The starting design is an antibody Fv modelled against a largely helical surface of the conjugal transfer protein TraD. All structures and effects on binding described here are inferred by computation, not observed in experiments.

Target sequence: MTQGHKREIHEKTILGGLIVKAGLKNADRAFLLGALIQASQIPVGTVEHDRLSALGTQAFRAEARARIKP

Starting design: VH: EVQLVESGGGLVQPGRSLRLSCTASGFTFSNYIMSWVRQAPGKGLEWVAEIQNFVDPYHTEYAESVKGRFTISRDDSKSIVYLQMNSLRTEDTALYYCTRLSVKLIGDSDQVAEYFDVWGKGTTVTVSS VL: DIQMTQSPSSVSASVGDRVTITCRASQSIGSYLNWYQQKPGKAPKLLIYAASTLQSGVPSRFSGSGSGTDFTLTISSLQPEDFASYFCQQFYSLTFTFGGGTKVEME

Backbone model:
């Protein structure tokens, strides 16, 4: 397995993890792709892009804090 | 310009209550976690409380020293965070800062950096007989 | 709660000196540590986050290092505006705690 192939698998695994974190692992694949296409049309620097980014970072924070259990 | 402005401090007797307010401007308030940090005269900094944004909505955390006596809340429509302080004690005497918590994803990991990147000037609470 | 112990509590130094301030956590906190500066009568200001990342607008003479339990803030060549108190703060646990502070004062 080449270095380029290993990096591609790692990148896909990270991105696939986002689908699971969003609660969409059992979602219809056409629906999922459509949602991502809509997201791709939101320009960086807009209020909506900032809102979605804040939602995502807060979700990462919430998950990180859940791992800090007694 | 990003700004936090605290108000509501004053002199109160032990056992009484006081409510602090913090008005935010210059940023999208609803996207941020807000906190209170206090500093007793001549002393160090003590984190008091935080309130999450609209996610899981408005989860709160408190320092042990204030748990059960203080309540943090927010009104996103007015861009205000509040600190309701009940059963005040002399050791609650401090300058109370409103702070904004910034959260940033670290590289490709699921880990986040968290830091207080905006502070107000503070409002003074003095609890004395 | 995670206890944060700073040392020294104060240091006397001159302009141009290299100043180091240490912070020790009561348990491993990875790199989940921030440094703040506070000048008299002013609110704290973030200098460094995640142990070693310099906040935008902070002069490059400030640097942070360490992980686990032992952390260091270094000022490579002290300037007149650097006489202030410095605080470390952990963000590893659900509750945040600050170190007791280090006052850097003119000799």
């Amino acid at each position: 397995m080449t270095q380029g192939h290993k990096r591609e698998i790692h990148e896909k695994t990270i991105l696939g993890g986002l689908i699971v974190k969003a609660g969409l692992k059992n979602a219809d694949r056409a629906f999922l792709l459509g949602a991502l296409i809509q997201a791709s049309q939101i320009p960086v620097g807009t209020v909506e892009h900032d809102r979605l980014s804040a939602l995502g970072t807060q979700a990462f924070r919430a998950e990180a804090r859940a791992r800090i259990k007694p | 310009e990003v700004q936090l402005v605290e108000s509501g401090g004053g002199l109160v007797q032990p056992g009484r209550s006081l409510r602090l307010s913090c008005t935010a401007s210059g940023f999208t308030f609803s996207n941020y976690i807000m906190s209170w940090v206090r500093q007793a005269p001549g002393k160090g900094l003590e984190w008091v409380a935080e309130i999450q944004n609209f996610v899981d909505p408005y989860h709160t955390e408190y320092a042990e020293s204030v748990k059960g006596r203080f309540t943090i809340s927010r009104d996103d429509s007015k861009s205000i965070v509040y600190l309701q302080m009940n059963s005040l004690r002399t050791e609650d005497t401090a300058l109370y800062y409103c702070t904004r918590l910034s959260v940033k994803l670290i590289g490709d990991s699921d880990q986040v950096a968290e830091y207080f990147d905006v502070w107000g000037k503070g409002t003074t609470v003095t609890v004395s007989s | 709660d995670i206890q944060m112990t700073q040392s020294p509590s104060s240091v006397s130094a001159s302009v141009g000196d290299r100043v180091t301030i240490t912070c020790r956590a009561s348990q491993s906190i990875g790199s989940y540590l921030n440094w703040y500066q506070q000048k008299p009568g002013k609110a704290p200001k973030l200098l460094i986050y995640a142990a070693s990342t310099l906040q935008s607008g902070v002069p490059s003479r400030f640097s942070g290092s360490g992980s686990g339990t032992d952390f260091t803030l270094t000022i490579s060549s002290l300037q007149p505006e650097d006489f202030a108190s410095y605080f470390c703060q952990q963000f590893y646990s659900l509750t945040f705690t600050f170190g007791g502070g280090t006052k850097v004062e003119m000799e």

Residues are numbered sequentially along each chain. Heavy-chain Glu50 forms salt bridges with target Arg61 and Arg65. Heavy-chain Glu114 also pairs with target Arg61, while heavy-chain Ile33, Val103 and Val112 pack around it. Nearby, heavy-chain Leu105, Asp110 and Val112 rest against target Phe60, and heavy-chain Asp108, in the same CDR-H3 loop, reaches target Ile14. CDR-H2 covers target Leu55 and Gln58, and light-chain Leu94 meets target Arg65.

## Design 1

Heavy-chain Asp108→Ser/Val112→Trp is expected to hurt binding severely. Originally Asp108 lies against target Ile14, and Val112 against target Phe60 and Arg61. The altered antibody cannot be placed reliably, so its contacts are unknown. Tryptophan may be too bulky for the valine's site, but the swaps are not tested separately. The starting design remains the running best.

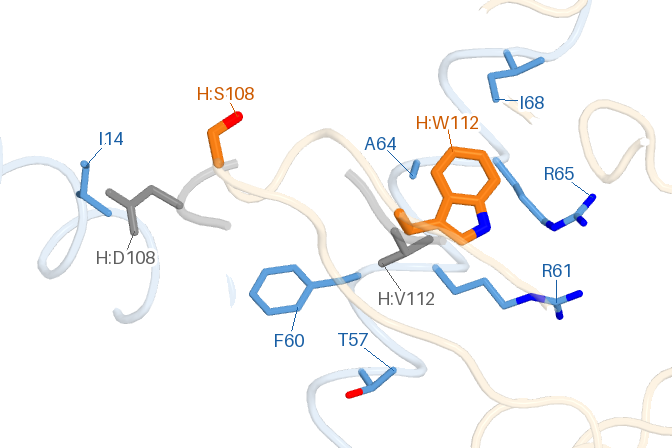
Heavy-chain Asp108→Ser/Val112→Trp near target Ile14, Phe60 and Arg61, with old side chains gray, new ones orange and target residues blue. The close-ups each come from a single predicted structure, whose polar contacts are dashed; the description keeps to bonds found in a majority of the models.

## Design 2

Heavy-chain Gln111→Glu is expected to make little difference and is not kept. Glutamine only grazes target Arg67, whereas glutamate forms a salt bridge with it. Meanwhile heavy-chain Glu50 loses its bridge to target Arg65, so the gain and loss may cancel.

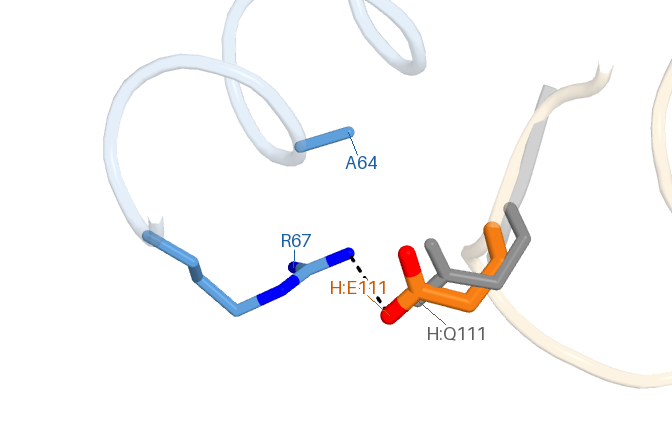
Heavy-chain Gln111→Glu beside target Ala64 and Arg67.

## Design 3

The swap heavy-chain Asn53→Ser is expected to help, and this design becomes the running best. In CDR-H2, asparagine simply rests against target Gln58, while the shorter serine hydrogen-bonds to it. Heavy-chain Asn31 also gains a backbone hydrogen bond to that glutamine, suggesting that a small hydroxyl side chain lets the target's amide settle between the loops.

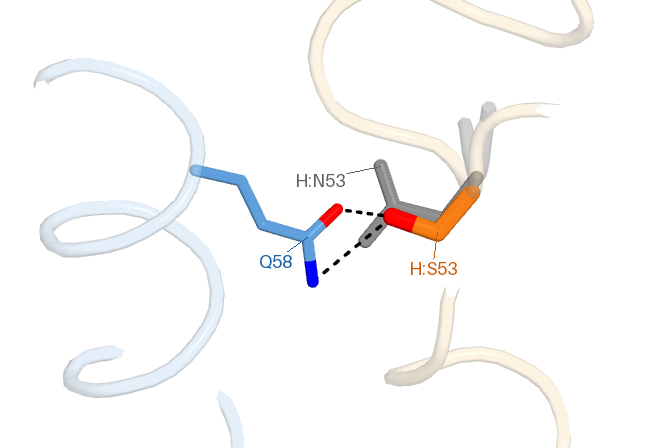
Heavy-chain Asn53→Ser beside target Gln58.

## Design 4

Together, heavy-chain Asp108→Trp/light-chain Phe91→Tyr are expected to help, and both are carried forward. Where aspartate meets only target Ile14, tryptophan spreads across target Glu11, Ile14 and Leu15. Its broad ring plausibly buries this partly hydrophobic patch, and the swap removes a negative charge near the target's glutamate. Light-chain residue 91 makes no consistent target contact in either form, although an indirect contribution cannot be excluded.

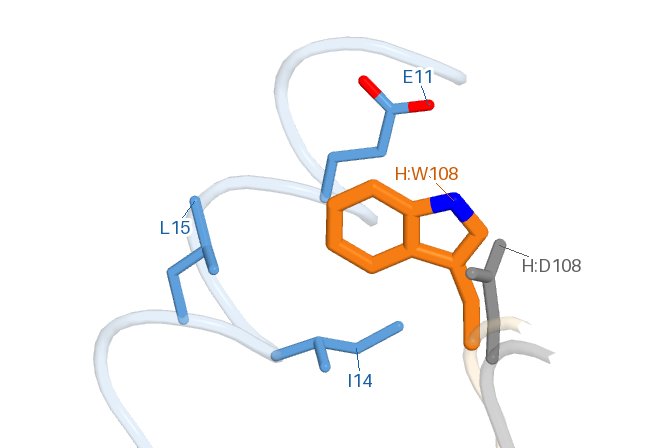
Heavy-chain Asp108→Trp with target Glu11, Ile14 and Leu15.

## Design 5

Heavy-chain Trp108→Val/Val112→Trp is expected to hurt greatly, leaving the running best unchanged. Valine at 108 gives up the broad patch and only brushes target Ile14. Tryptophan at 112 keeps target Arg61 but exchanges target Phe60 for Ala64. Either loss of hydrophobic packing could be responsible.

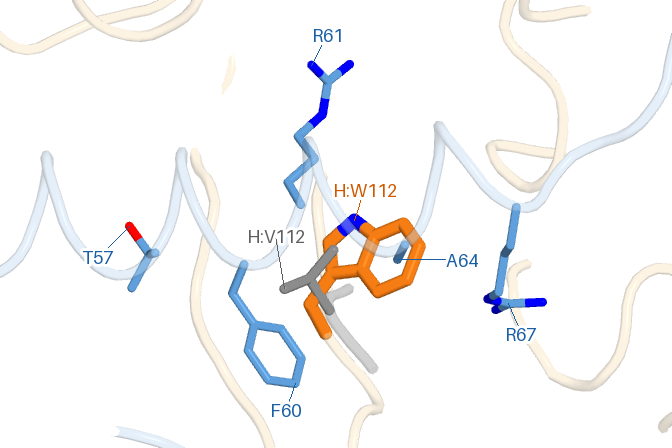
Heavy-chain Val112→Trp among target Phe60, Arg61 and Ala64.

## Design 6

The combination heavy-chain Val103→Ile/Trp108→Asp/light-chain Ser93→Thr is expected to hurt and is dropped. Heavy-chain Ile103 meets target Thr57 and Arg61 as valine does, and light-chain residue 93 still only skims target Arg65. The clearest change is at heavy-chain 108, where aspartate hydrogen-bonds to target His10 and retains Ile14 but leaves Glu11 and Leu15. The polar contact seems a poor substitute for the aromatic surface.

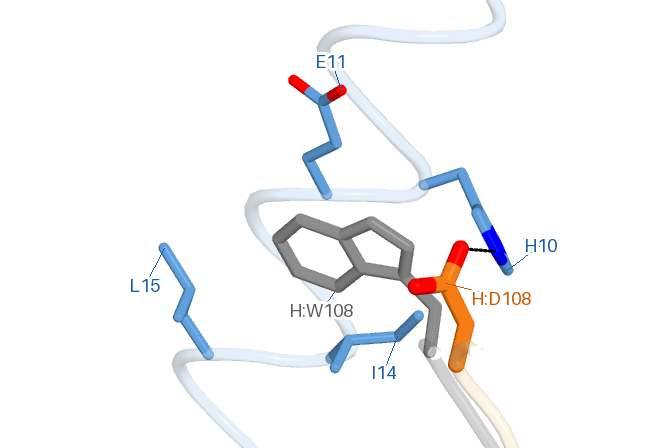
Heavy-chain Trp108→Asp with target His10, Glu11, Ile14 and Leu15.

## Design 7

Heavy-chain Val55→Leu/light-chain Tyr91→Glu is expected to hurt, so neither swap is retained. The leucine adds target Ala54 to the valine's contacts with target Leu55 and Gln58, but neighbouring heavy-chain Phe54 loses target Arg51. The salt bridge to target Arg65 passes from heavy-chain Glu50 to Glu114. Light-chain residue 91 still has no stable target contact, though replacing its ring with a charge might disturb the packing that supports the loops.

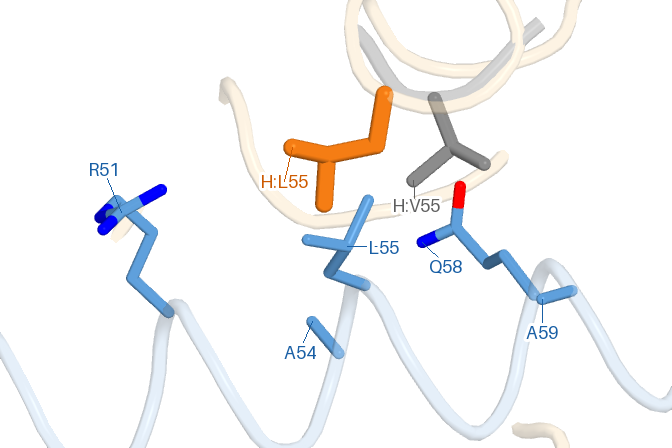
Heavy-chain Val55→Leu near target Arg51, Ala54, Leu55 and Gln58.

## Design 8

Introducing heavy-chain Glu50→Leu/light-chain Ser93→Tyr is expected to hurt, and the running best stands. Leucine cannot reproduce the glutamate's salt bridges to target Arg61 and Arg65, and scarcely reaches the former. Light-chain Tyr93 trades a glancing contact with target Arg65 for packing against Pro70, and heavy-chain Glu114 picks up a bridge to target Arg65. These gains apparently fail to replace an acid set between the arginines.

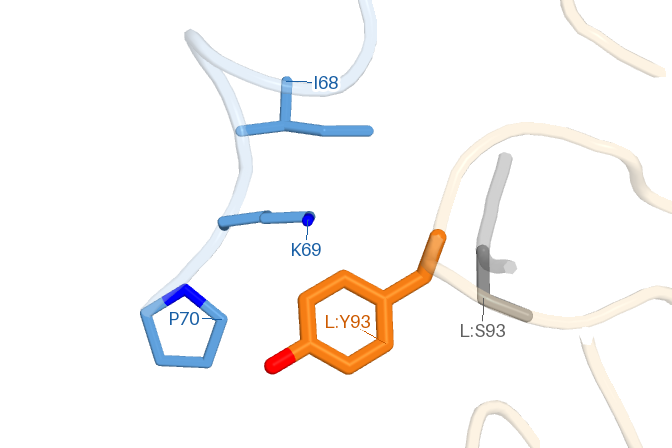
Light-chain Ser93→Tyr beside target Ile68, Lys69 and Pro70.

## Design 9

Heavy-chain Phe54→Trp/Val55→Leu/Leu105→Met is expected to hurt substantially and is discarded. Phe54 contacts target Arg51 and Leu55 in the running best, but tryptophan keeps only the arginine. The new heavy-chain leucine again adds target Ala54, and Met105 preserves the contact with target Phe60. Enlarging adjacent CDR-H2 residues may crowd the loop, but these modest contact changes do not explain the size of the effect.

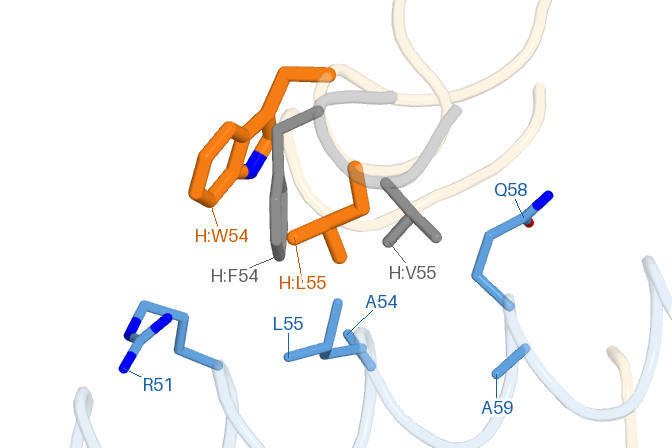
Heavy-chain Phe54→Trp/Val55→Leu near target Arg51, Ala54, Leu55 and Gln58.

## Design 10

Heavy-chain Ser109→Thr/Gln111→Glu/light-chain Leu94→His is expected to help, and all three swaps enter the running best. Light-chain Leu94 only packs against target Arg65 at this stage. Histidine keeps that packing, reaches target Pro70 and hydrogen-bonds to the backbone of target Arg65 and Ile68, while its own backbone also bonds to that arginine. A polar ring plausibly suits the exposed backbone where the target's helix gives way to a loop.

Heavy-chain residues 109 and 111 previously lack persistent contacts. Now Thr109 grazes target Phe60 and Glu111 pairs with target Arg67, while heavy-chain framework Glu61 gains a salt bridge to target Arg65. Glu111 alone is roughly neutral in Design 2, which hints at a role for the histidine without isolating it.

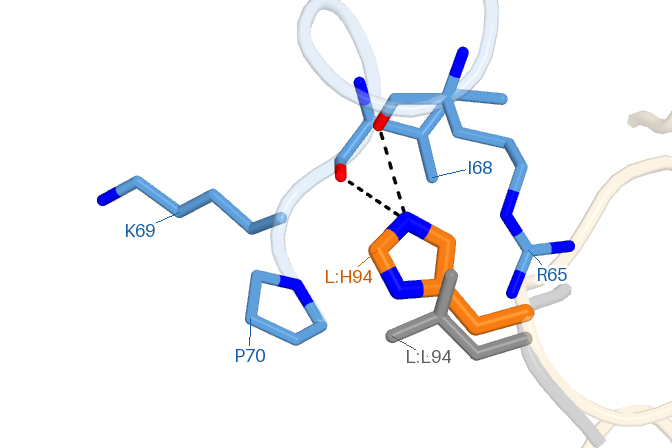
Light-chain Leu94→His with target Arg65, Ile68 and Pro70.

## Design 11

Heavy-chain Val55→Trp/Val103→Gln/light-chain His94→Ile is expected to hurt badly and is not adopted. Tryptophan extends the valine's footprint to target Ala59 and Ala62. Glutamine keeps target Thr57 and hydrogen-bonds to Gln58, but both it and heavy-chain Val112 lose target Arg61. Isoleucine lies against target Arg65 and Lys69, yet its side chain cannot bond to the target backbone, and the heavy-chain Glu61 salt bridge disappears. The losses around the arginines probably outweigh the added surface.

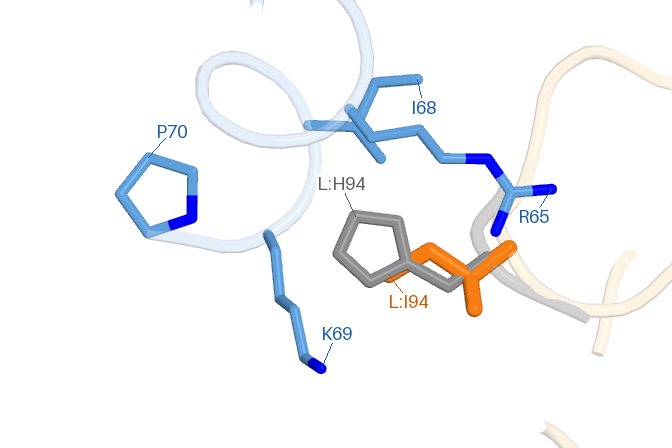
Light-chain His94→Ile with target Arg65, Ile68, Lys69 and Pro70.

## Design 12

The swaps heavy-chain Glu50→Asp/Glu114→Val/light-chain Ser93→Arg are expected to hurt and are set aside. The shorter aspartate bridges only to target Arg65, and valine touches target Arg61 without balancing its charge, so that arginine loses its acidic partners. Heavy-chain Ile33 also slips off it, and heavy-chain Glu61 loses its own bridge. Light-chain Arg93 engages far more than serine, packing along target Arg67, Ile68 and Lys69 and adding hydrogen bonds, but this seemingly does not compensate.

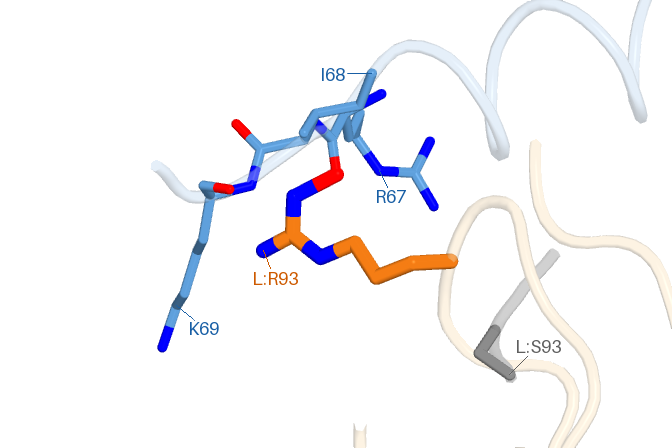
Light-chain Ser93→Arg beside target Arg67, Ile68 and Lys69.

## Design 13

Heavy-chain Gln52→Ser/Val103→Asp is expected to hurt sharply, and the running best is retained. Serine loses the glutamine's faint contact with target Arg61. Aspartate keeps target Thr57 but gives up the valine's packing against Arg61 without forming a salt bridge. Position 103 may favor nonpolar contact with the arginine, making a partly buried, unpaired charge costly.

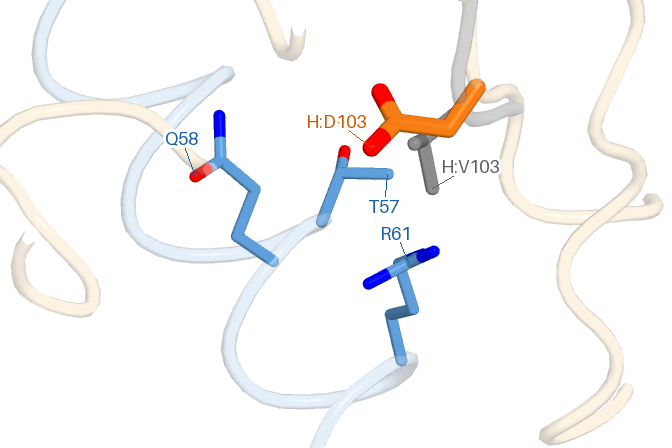
Heavy-chain Val103→Asp near target Thr57, Gln58 and Arg61.

## Design 14

Combining heavy-chain Asp110→Pro/light-chain Tyr32→Asn is expected to hurt, and neither is kept. Proline stays against target Phe60 and removes a like charge near target Glu63, but sacrifices the salt bridge to target Lys21. That loss, or proline's constraint on the loop, may outweigh new contacts from heavy-chain Leu105 and Trp108. Light-chain residue 32 has no lasting target contact before or after, so any effect there is probably indirect.

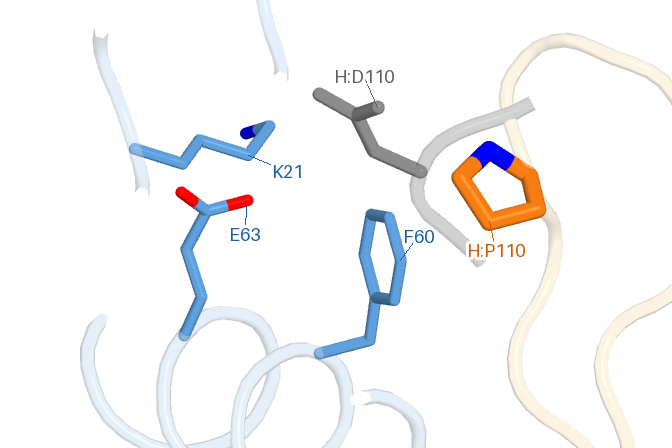
Heavy-chain Asp110→Pro among target Lys21, Phe60 and Glu63.

## Design 15

On its own, heavy-chain Leu105→Ser is expected to hurt and is dropped. Leucine sits against the ring of target Phe60, whereas serine only brushes that residue and target Thr57. The small polar side chain likely leaves the aromatic surface poorly covered, despite added packing between heavy-chain Asp110 and target Lys21.

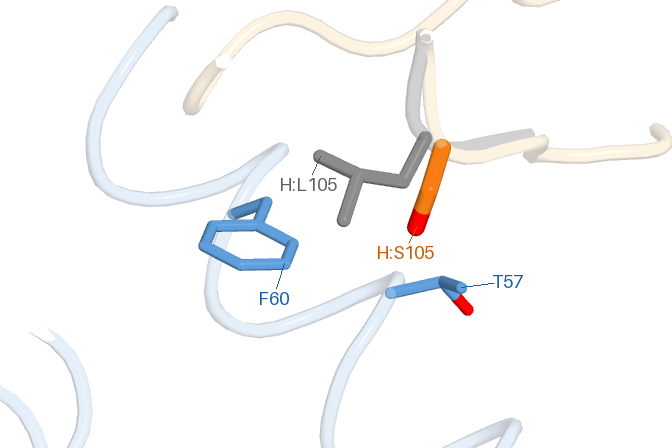
Heavy-chain Leu105→Ser beside target Thr57 and Phe60.

## Design 16

Heavy-chain Val103→Leu is expected to leave binding about unchanged and is not carried forward. Leucine retains target Thr57 and Arg61 and adds Gln58, while heavy-chain Val112 loses target Arg61. The site appears to accept a larger aliphatic residue by redistributing its packing.

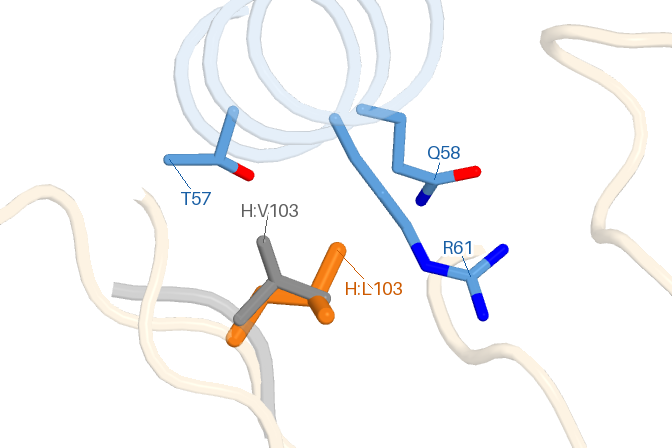
Heavy-chain Val103→Leu near target Thr57, Gln58 and Arg61.

## Design 17

Heavy-chain Leu105→Pro/light-chain Tyr32→Met/Tyr92→His is expected to hurt severely and is discarded. Local contacts explain little: heavy-chain 105 still meets target Phe60, light-chain 92 still meets target Ile68, and light-chain 32 remains without a regular partner. Elsewhere, heavy-chain Trp108 and Asp110 gain hydrogen bonds, but heavy-chain Glu50 and Glu61 lose their bridges to target Arg65. Altered loop geometry may be shifting the interface.

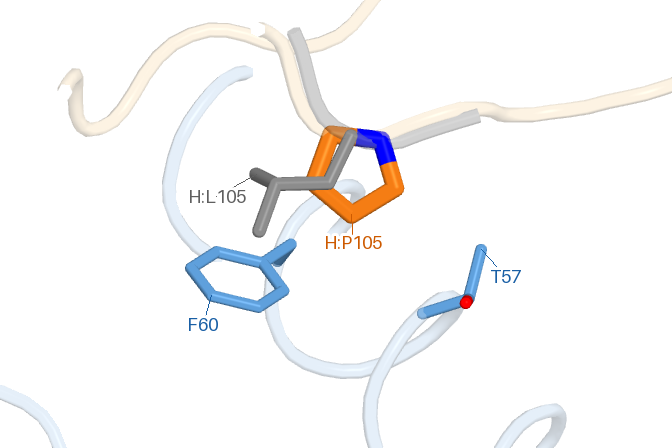
Heavy-chain Leu105→Pro beside target Thr57 and Phe60.

## Design 18

The single swap heavy-chain Glu114→Tyr is expected to hurt greatly and is not retained. Glutamate both packs against target Arg61 and pairs with its charge. With tyrosine, the modelled complex is too uncertain to assign contacts. Lost charge and added bulk are both plausible causes.

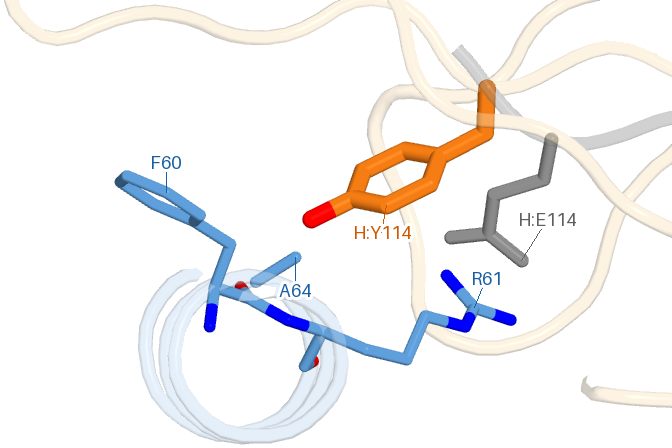
Heavy-chain Glu114→Tyr near target Phe60, Arg61 and Ala64.

## Final design and target preferences

Design 10 is the best overall, carrying heavy-chain Asn53→Ser/Asp108→Trp/Ser109→Thr/Gln111→Glu and light-chain Phe91→Tyr/Leu94→His. Together these swaps are expected to help greatly relative to the start, although confidence in the predicted interface is only moderate.

Final design: VH: EVQLVESGGGLVQPGRSLRLSCTASGFTFSNYIMSWVRQAPGKGLEWVAEIQSFVDPYHTEYAESVKGRFTISRDDSKSIVYLQMNSLRTEDTALYYCTRLSVKLIGWTDEVAEYFDVWGKGTTVTVSS VL: DIQMTQSPSSVSASVGDRVTITCRASQSIGSYLNWYQQKPGKAPKLLIYAASTLQSGVPSRFSGSGSGTDFTLTISSLQPEDFASYFCQQYYSHTFTFGGGTKVEME

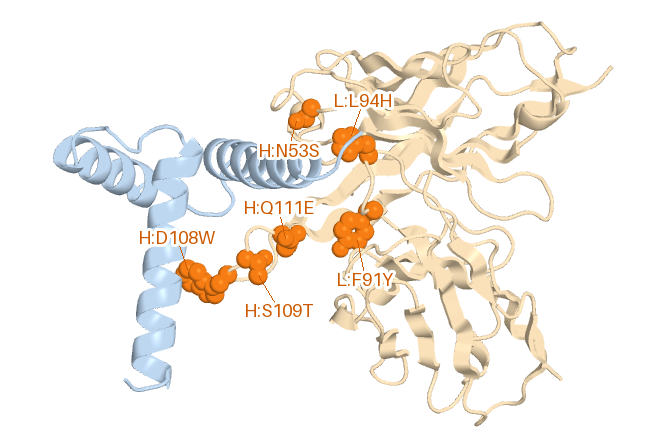
The final complex, with the target pale blue, the antibody pale orange and side chains that differ from the start as orange spheres.

The predictions favor an interface built around target Arg61 and Arg65, with glutamates at heavy-chain 50 and 114 and support from heavy-chain Glu61. They favor aliphatic side chains over target Thr57, Phe60 and Arg61: valine or leucine at heavy-chain 103, leucine at 105 and valine at 112. Heavy-chain Asp110 supplies a partner for target Lys21, whereas the bridge from heavy-chain Glu111 to target Arg67 shows no clear benefit alone.

Around this core, the predictions favor serine at heavy-chain 53 for target Gln58. With less certainty, because the swaps come in combinations, they favor tryptophan at heavy-chain 108 over target Ile14 and Leu15, and histidine at light-chain 94 for the target backbone at Arg65 and Ile68. They disfavor designs that remove or shorten the central acids, put polar residues at heavy-chain 103 or 105, introduce proline at 105 or 110, or enlarge heavy-chain 54, 55 or 112. Extra contacts at the edge are not predicted to make up for lost pairing with the central arginines.